Side-chain swaps in a helical minibinder modelled against a bacterial DUF3850 domain-containing protein

The site on this bacterial DUF3850 domain-containing protein posed a problem of mixed chemistry. Its strands exposed aromatic and aliphatic side chains among polar and charged groups, with loops and a helix alongside. A binder had to cover the nonpolar surface without leaving buried polar atoms unpaired.

Target sequence: MEVQKLKILPEFFKAVLNGDKLFEIRRNDRDYQQGQNVELAEWDGKDYTGRSVLEVITYVTDYHQQPGYVVFGMRPID

Starting 68-residue minibinder: GLSFDELLSLVKEYAKKSPALQPVAESFAKTAFEIAEKNGYKSVKKVFKSAKLLMDQYEKILEEEENQ

Co-folded model of the target and the binder:
């Protein structure tokens, strides 16, 4: 099964690695759903840095978000 | 457990830093609380730290849209 690859800025990538960033806000252009795997690939604004982390979406909501945006919770995949 | 009232208080205080965050502070607190409950996160401190990062990410998106 293919894993969706998502760009993430270095400051937020570090927070994901540290366990501080448990939620993501994204455009809902990929129909994110609970149970899907995503790859958060560190992107410095020009290129991928070569680091990434694999996460599973644990909950998705669009409650009071900008039109077309969703927030999802996530957990590292070992 | 995790207290919504405590989380909401912290999120609203953080949102005071930005006019863009103030009108959406409660919705971010509700979203963070719902996700934390579904995932079994019990620490309001940990959940709030993640909510701050979510709001920072949202603010960055808004700034980029305004500069186009």
């Amino acid at each position: 099964m293919e894993v969706q690859k998502l760009k993430i800025l270095p400051e937020f990538f570090k927070a994901v690695l540290n366990g501080d960033k448990l939620f993501e806000i994204r455009r809902n252009d990929r129909d994110y759903q609970q149970g899907q795997n995503v790859e958060l690939a560190e992107w410095d604004g020009k290129d991928y840095t070569g680091r990434s982390v694999l996460e599973v979406i644990t909950y998705v909501t669009d409650y009071h978000q900008q039109p077309g945006y969703v927030v999802f919770g996530m957990r590292p995949i070992d | 457990g995790l207290s919504f009232d405590e989380l909401l208080s912290l999120v609203k205080e953080y949102a005071k830093k930005s006019p863009a965050l103030q009108p959406v502070a409660e919705s971010f607190a509700k979203t963070a609380f719902e996700i934390a409950e579904k995932n079994g996160y019990k620490s309001v401190k940990k959940v709030f730290k993640s909510a701050k990062l979510l709001m920072d990410q949202y603010e960055k998106i808004l700034e980029e849209e305004e500069n186009q």

All structures and binding changes were computed from a model of each variant, not measured. Each round was built on and compared with the baseline, the best design up to that point, and every swap was in the binder.

Round 1 tested p.Lys46Ser/p.Gln57Val in helix 3. Lys46 had rested on target Leu22. Gln57 had lain against target Phe12 and Ile25, with hydrogen bonds to Lys21, Glu24 and the Ile25 backbone. The variant came out behind in the prediction and was dropped. It could not be placed reliably on the target, so its contacts were unknown. Valine's inability to form glutamine's side-chain hydrogen bonds was a plausible cause, although the shortening at position 46 may also have mattered.

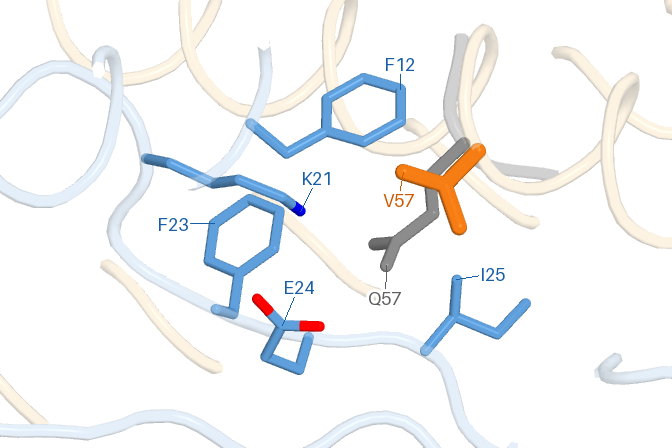
The p.Gln57Val swap, with the old side chain in gray, the new one in orange, and target Phe12, Lys21, Glu24 and Ile25 in blue. Each close-up shows one of several predicted models, with close polar atoms joined by dashes; only those that persist from model to model count as bonds in the text.

Round 2 introduced p.Thr31Ala/p.Lys46Arg. Thr31, in helix 2, had contacted target Val71, and Lys46 had contacted target Leu22. The pair was predicted to strengthen binding and became the baseline. Both new residues kept those partners, while binder Glu34 gained a hydrogen bond to target Thr61 and binder Gln57 settled against target Lys21. The smaller alanine may have let helix 2 sit closer, but neither swap was tested alone.

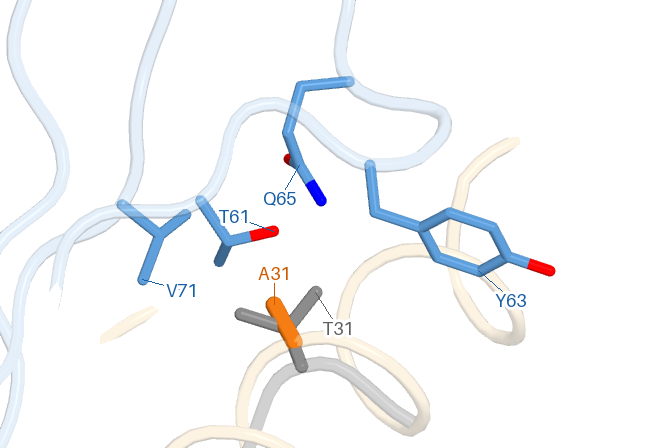
The p.Thr31Ala swap beside target Thr61, Tyr63, Gln65 and Val71.

In round 3, p.Glu34Lys reversed a charge in helix 2, where the glutamate had leaned on target Tyr59 and hydrogen-bonded to it and to Thr61. The swap was computed to be unfavorable and was discarded. Lysine still lay against Tyr59 but made neither hydrogen bond, suggesting that these target hydroxyls were better served by a carboxylate acceptor.

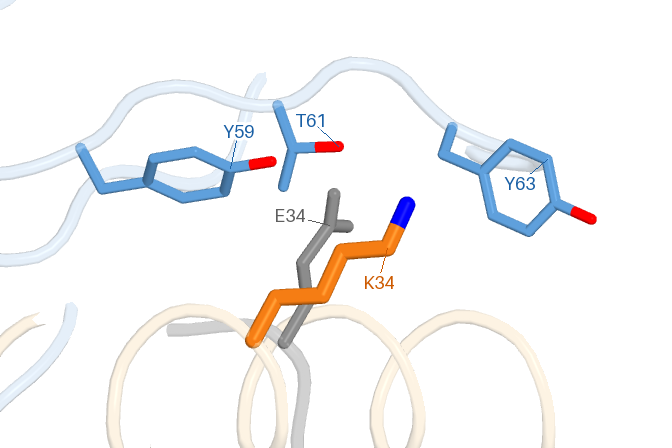
The p.Glu34Lys swap near target Tyr59, Thr61 and Tyr63.

Round 4 made p.Phe28Leu in helix 2, replacing a ring that had pressed against target Ile25. This variant was expected to be a stronger binder and was carried forward. Leucine only grazed target Ile25, Tyr63 and Val71, so the contacts did not explain the gain. A smaller hydrophobic residue may simply have been easier to accommodate.

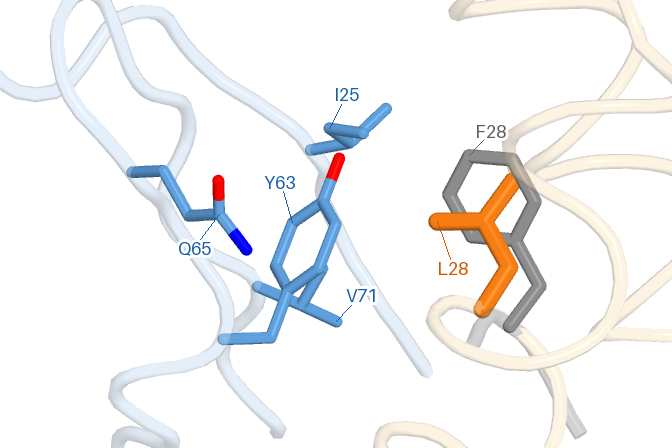
The p.Phe28Leu swap among target Ile25, Tyr63, Gln65 and Val71.

Round 5 combined p.Ala32Ser/p.Ser50Ala. Ala32, in helix 2, had touched target Phe23. Ser50, in helix 3, had contacted target Leu22 and Phe23 and hydrogen-bonded to the backbone of Asp20 and Leu22. The combination was predicted to stabilize the complex and became the baseline. Ser32 stayed on Phe23, and Ala50 kept its nonpolar contacts without the hydrogen bonds. Binder Ser27 gained contact with target His64 and a hydrogen bond to its backbone. Alanine favors helices and is easier to bury than serine, which may have outweighed the lost bonds, though the credit could not be divided between the swaps.

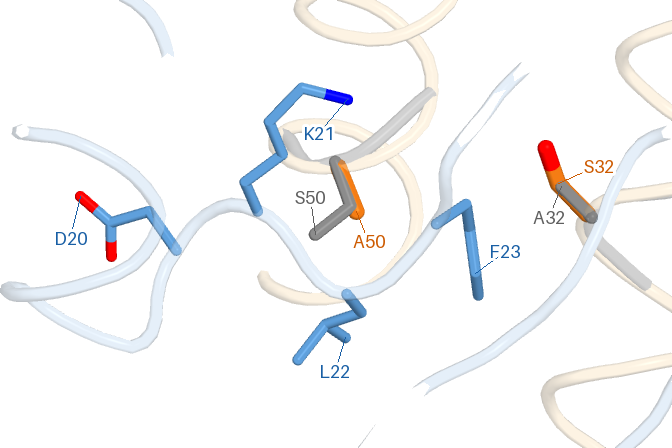
The p.Ala32Ser/p.Ser50Ala swaps with target Asp20, Lys21, Leu22 and Phe23.

Round 6 examined p.Gln57Tyr/p.Glu65Asp in helix 3. Gln57 had held its hydrogen bonds to target Lys21, Glu24 and the Ile25 backbone, while Glu65 had formed a salt bridge with target Arg27 and a hydrogen bond to Tyr69. The variant came out far behind in the prediction and was rejected. Tyr57 lay across target Phe12, Glu24, Ile25 and Arg26 and hydrogen-bonded to Arg26, but the glutamine's network was gone. Asp65 kept the salt bridge and lost Tyr69. Elsewhere, binder Arg46 gained a hydrogen bond to the target Gly19 backbone, and binder Val24 parted from target Gln66. The new contacts apparently could not replace the original polar pairings.

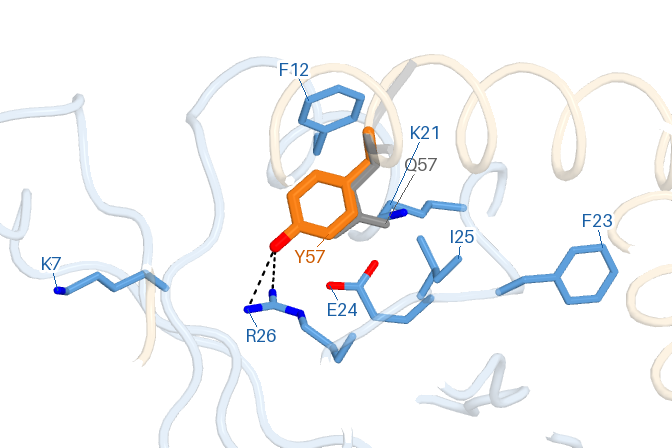
The p.Gln57Tyr swap facing target Phe12, Lys21, Glu24, Ile25 and Arg26.

In round 7, p.Lys60Ala shortened a helix 3 residue that had stretched along target Leu9 and Phe12. Predicted binding was essentially unchanged, and the baseline stood. Alanine retained Phe12 but not Leu9, and binder Leu53 lost its contact with Phe12. Those peripheral contacts probably contributed little.

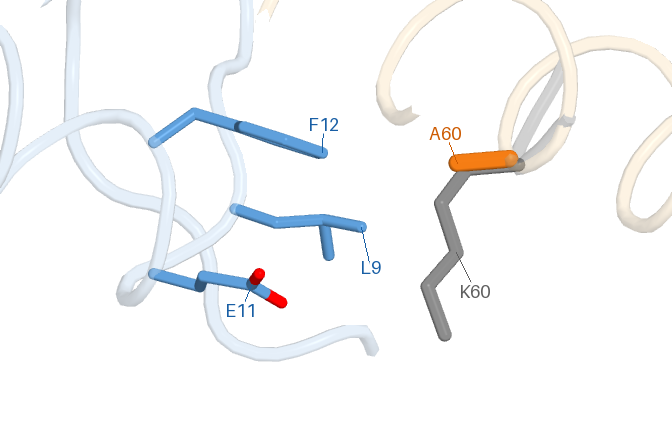
The p.Lys60Ala swap near target Leu9, Glu11 and Phe12.

Round 8 tested p.Ser32Tyr/p.Arg46Gln, at positions that had touched target Phe23 and Leu22, respectively. The pair was predicted to destabilize the complex severely and was dropped. No dependable binding arrangement emerged. Tyrosine may have been too large for a space that accepted alanine and serine. However, this variant, like that of round 1, also lacked a long, positive side chain at position 46, which remained an alternative explanation.

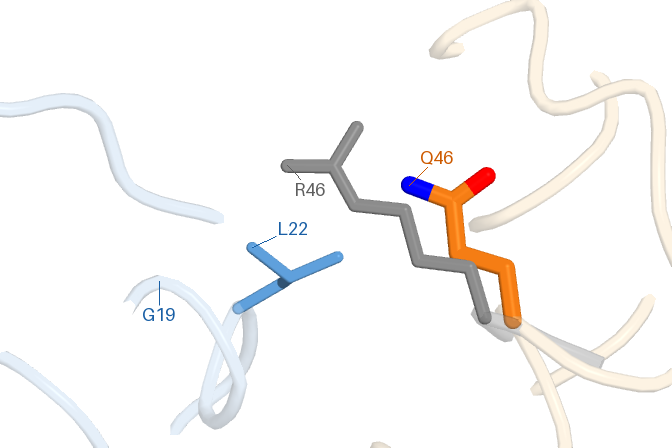
The p.Arg46Gln swap beside target Gly19 and Leu22.

Round 9 made p.Pro23Glu in helix 2, where proline had only brushed target Gln66. The variant came out level in the prediction and was not kept. Glutamate made the same glancing contact, consistent with a position at the margin of the interface.

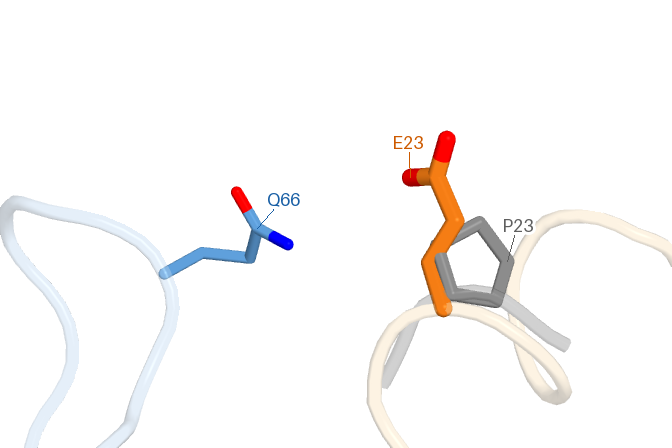
The p.Pro23Glu swap next to target Gln66.

Round 10 paired p.Glu6Lys/p.Lys30Gln. Glu6, in helix 1, had no persistent target partner, whereas Lys30, in helix 2, had lain against target Tyr63 and His64. The change was computed to be about neutral, leaving the baseline in place. Lys6 found no partner either, Gln30 only skimmed His64, and binder Ser27 lost its hydrogen bond to the His64 backbone. That bond therefore seemed dispensable.

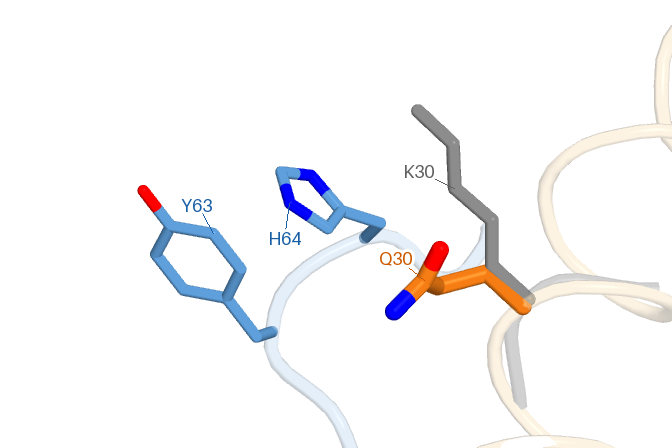
The p.Lys30Gln swap with target Tyr63 and His64.

Round 11 introduced p.Lys30Asp/p.Asn39Ile in helix 2. Lys30 had contacted target Tyr63 and His64, and Asn39 had hydrogen-bonded to target Thr58. These swaps were predicted to weaken binding greatly and were discarded. Asp30 hydrogen-bonded to His64, but Ile39 made only faint contact with target Phe23 and Thr58, and binder Val47 came away from Phe23. Losing the Thr58 bond and the nearby packing was a likely cause. Aspartate, a poor helix former, may have added a penalty at position 30 that glutamine did not.

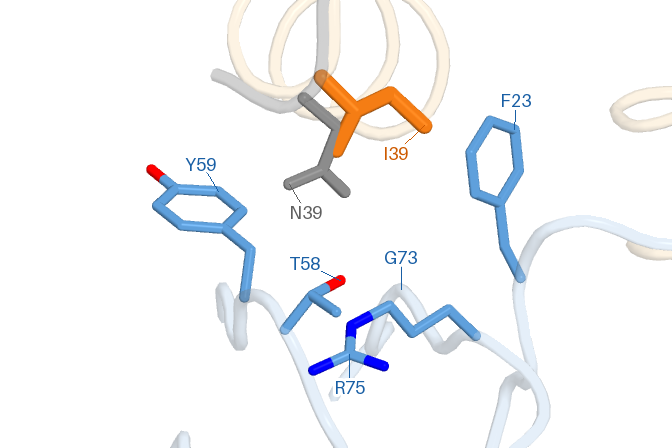
The p.Asn39Ile swap among target Phe23, Thr58, Tyr59 and Arg75.

Round 12 applied p.Lys30Gln alone to the lysine that had rested on target Tyr63 and His64. The prediction hardly moved, and lysine was retained. Glutamine had no lasting target contact, and binder Ser27 again lost its bond to the His64 backbone, supporting the inference that these interactions mattered little.

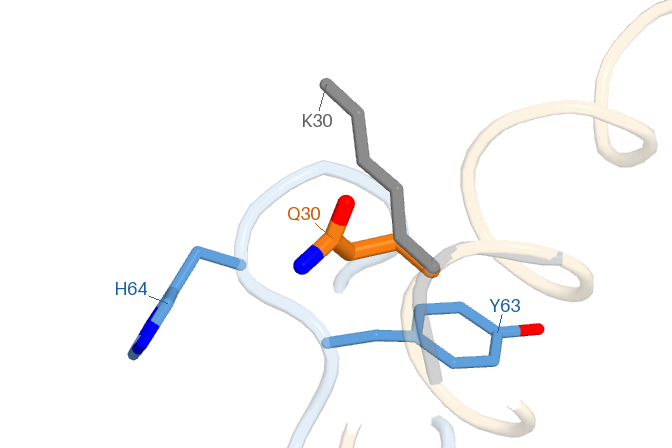
Target Tyr63 and His64 alongside the p.Lys30Gln swap.

Round 13 joined p.Pro23Glu/p.Lys60Ala. The proline had grazed target Gln66, and the lysine had contacted target Leu9 and Phe12. The variant was expected to bind about as well as the baseline and was not adopted. Glu23 still brushed Gln66, and Ala60 kept only Phe12. Each swap thus behaved as it had alone, as might be expected of separate edge positions.

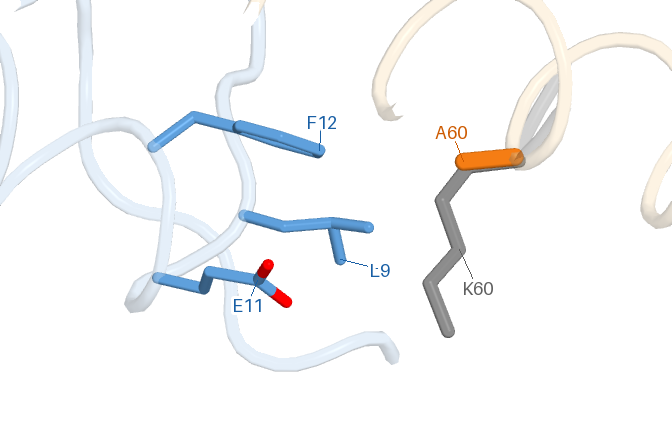
Target Leu9, Glu11 and Phe12 around the p.Lys60Ala swap.

In round 14, p.Met55Leu altered a helix 3 residue that had made no sustained contact with the target. The computed effect was negligible, and methionine stayed. Leucine also remained off the interface, where a similar hydrophobic side chain presumably served equally well.

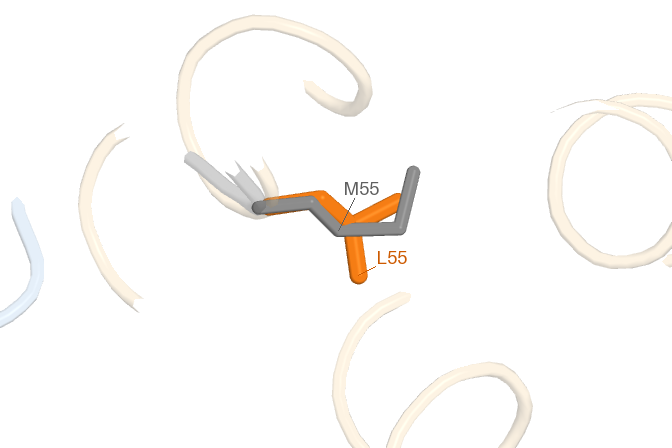
The p.Met55Leu swap, with no target residue near enough to be drawn.

Round 15 made p.Leu62Lys in helix 3, at a residue that had lightly touched target Tyr69. Predicted binding was much the same, so the baseline was kept. Lysine touched Tyr69 just as lightly, and its charge could probably remain in solvent.

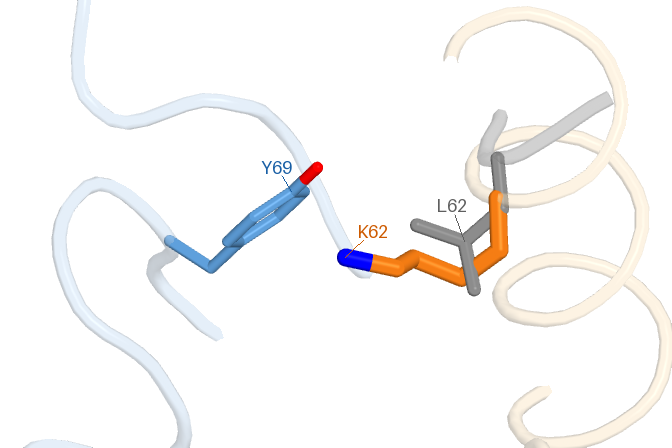
The p.Leu62Lys swap near target Tyr69.

Round 16 tested p.Ser3Thr/p.Lys30Gln. Ser3, in a loop, had lacked any regular target contact, while Lys30 had met target Tyr63 and His64. The pair finished even with the baseline in the prediction and was not carried forward. Thr3 stayed unengaged, Gln30 rested on Tyr63, and binder Ser27 once more lost its bond to the His64 backbone. Glutamine's varying contacts across rounds suggested a loosely held position.

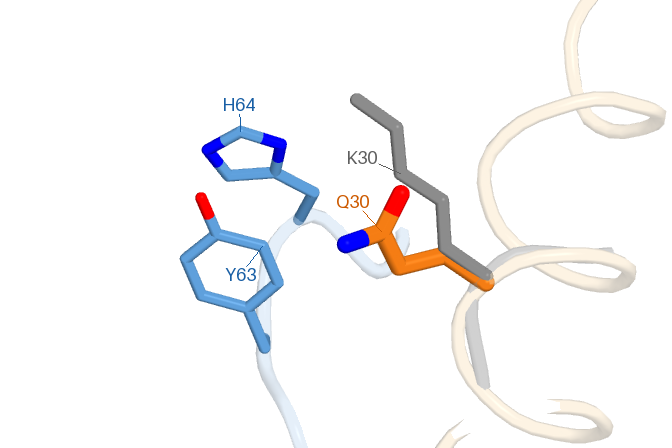
The p.Lys30Gln swap adjacent to target Tyr63 and His64.

The best design overall was the baseline set in round 5, carrying p.Phe28Leu/p.Thr31Ala/p.Ala32Ser/p.Lys46Arg/p.Ser50Ala. It came out far ahead of the starting design in the prediction, and its interface was modelled with confidence.

Final sequence: GLSFDELLSLVKEYAKKSPALQPVAESLAKASFEIAEKNGYKSVKRVFKAAKLLMDQYEKILEEEENQ

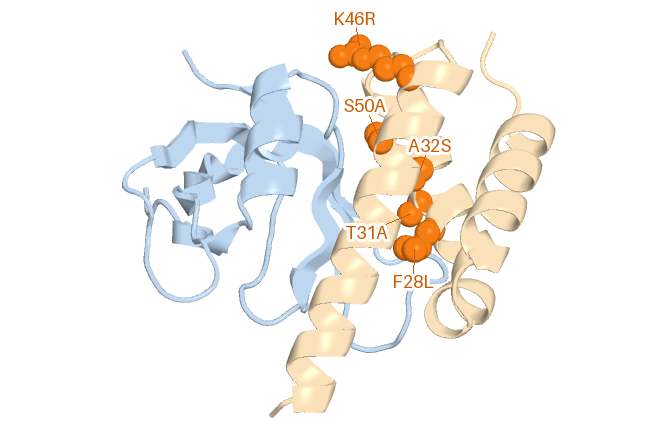
The whole final complex, with the target in pale blue, the binder in pale orange and the side chains that differ from the start as orange spheres.

Taken together, the predictions favored a binder that covered the target's nonpolar strand surface with helices 2 and 3. Binder Ile35, Leu54, Tyr58 and Ile61 between them covered target Phe23, Ile25, Tyr69 and Val71, although they were never varied. Around them, the favored designs had modest side chains: leucine rather than phenylalanine at 28, alanine at 31 and 50, and serine at 32, together with a long, basic residue at 46 over target Leu22. Of these preferences, only leucine at 28 was isolated.

The favored polar groups were binder Glu34 against target Tyr59 and Thr61 and, on the weaker evidence of paired swaps, Gln57 against target Lys21, Glu24 and the Ile25 backbone, Asn39 against target Thr58, and Glu65 against target Arg27 and Tyr69. Binder positions 3, 6, 23, 55, 60 and 62 tolerated the swaps tried, and position 30 tolerated glutamine. The predictions argued against lysine at 34, and against combinations that placed a bulky ring at 32, removed the charge at 46, put aspartate at 30 or 65, or replaced the hydrogen-bonding amides at 39 and 57.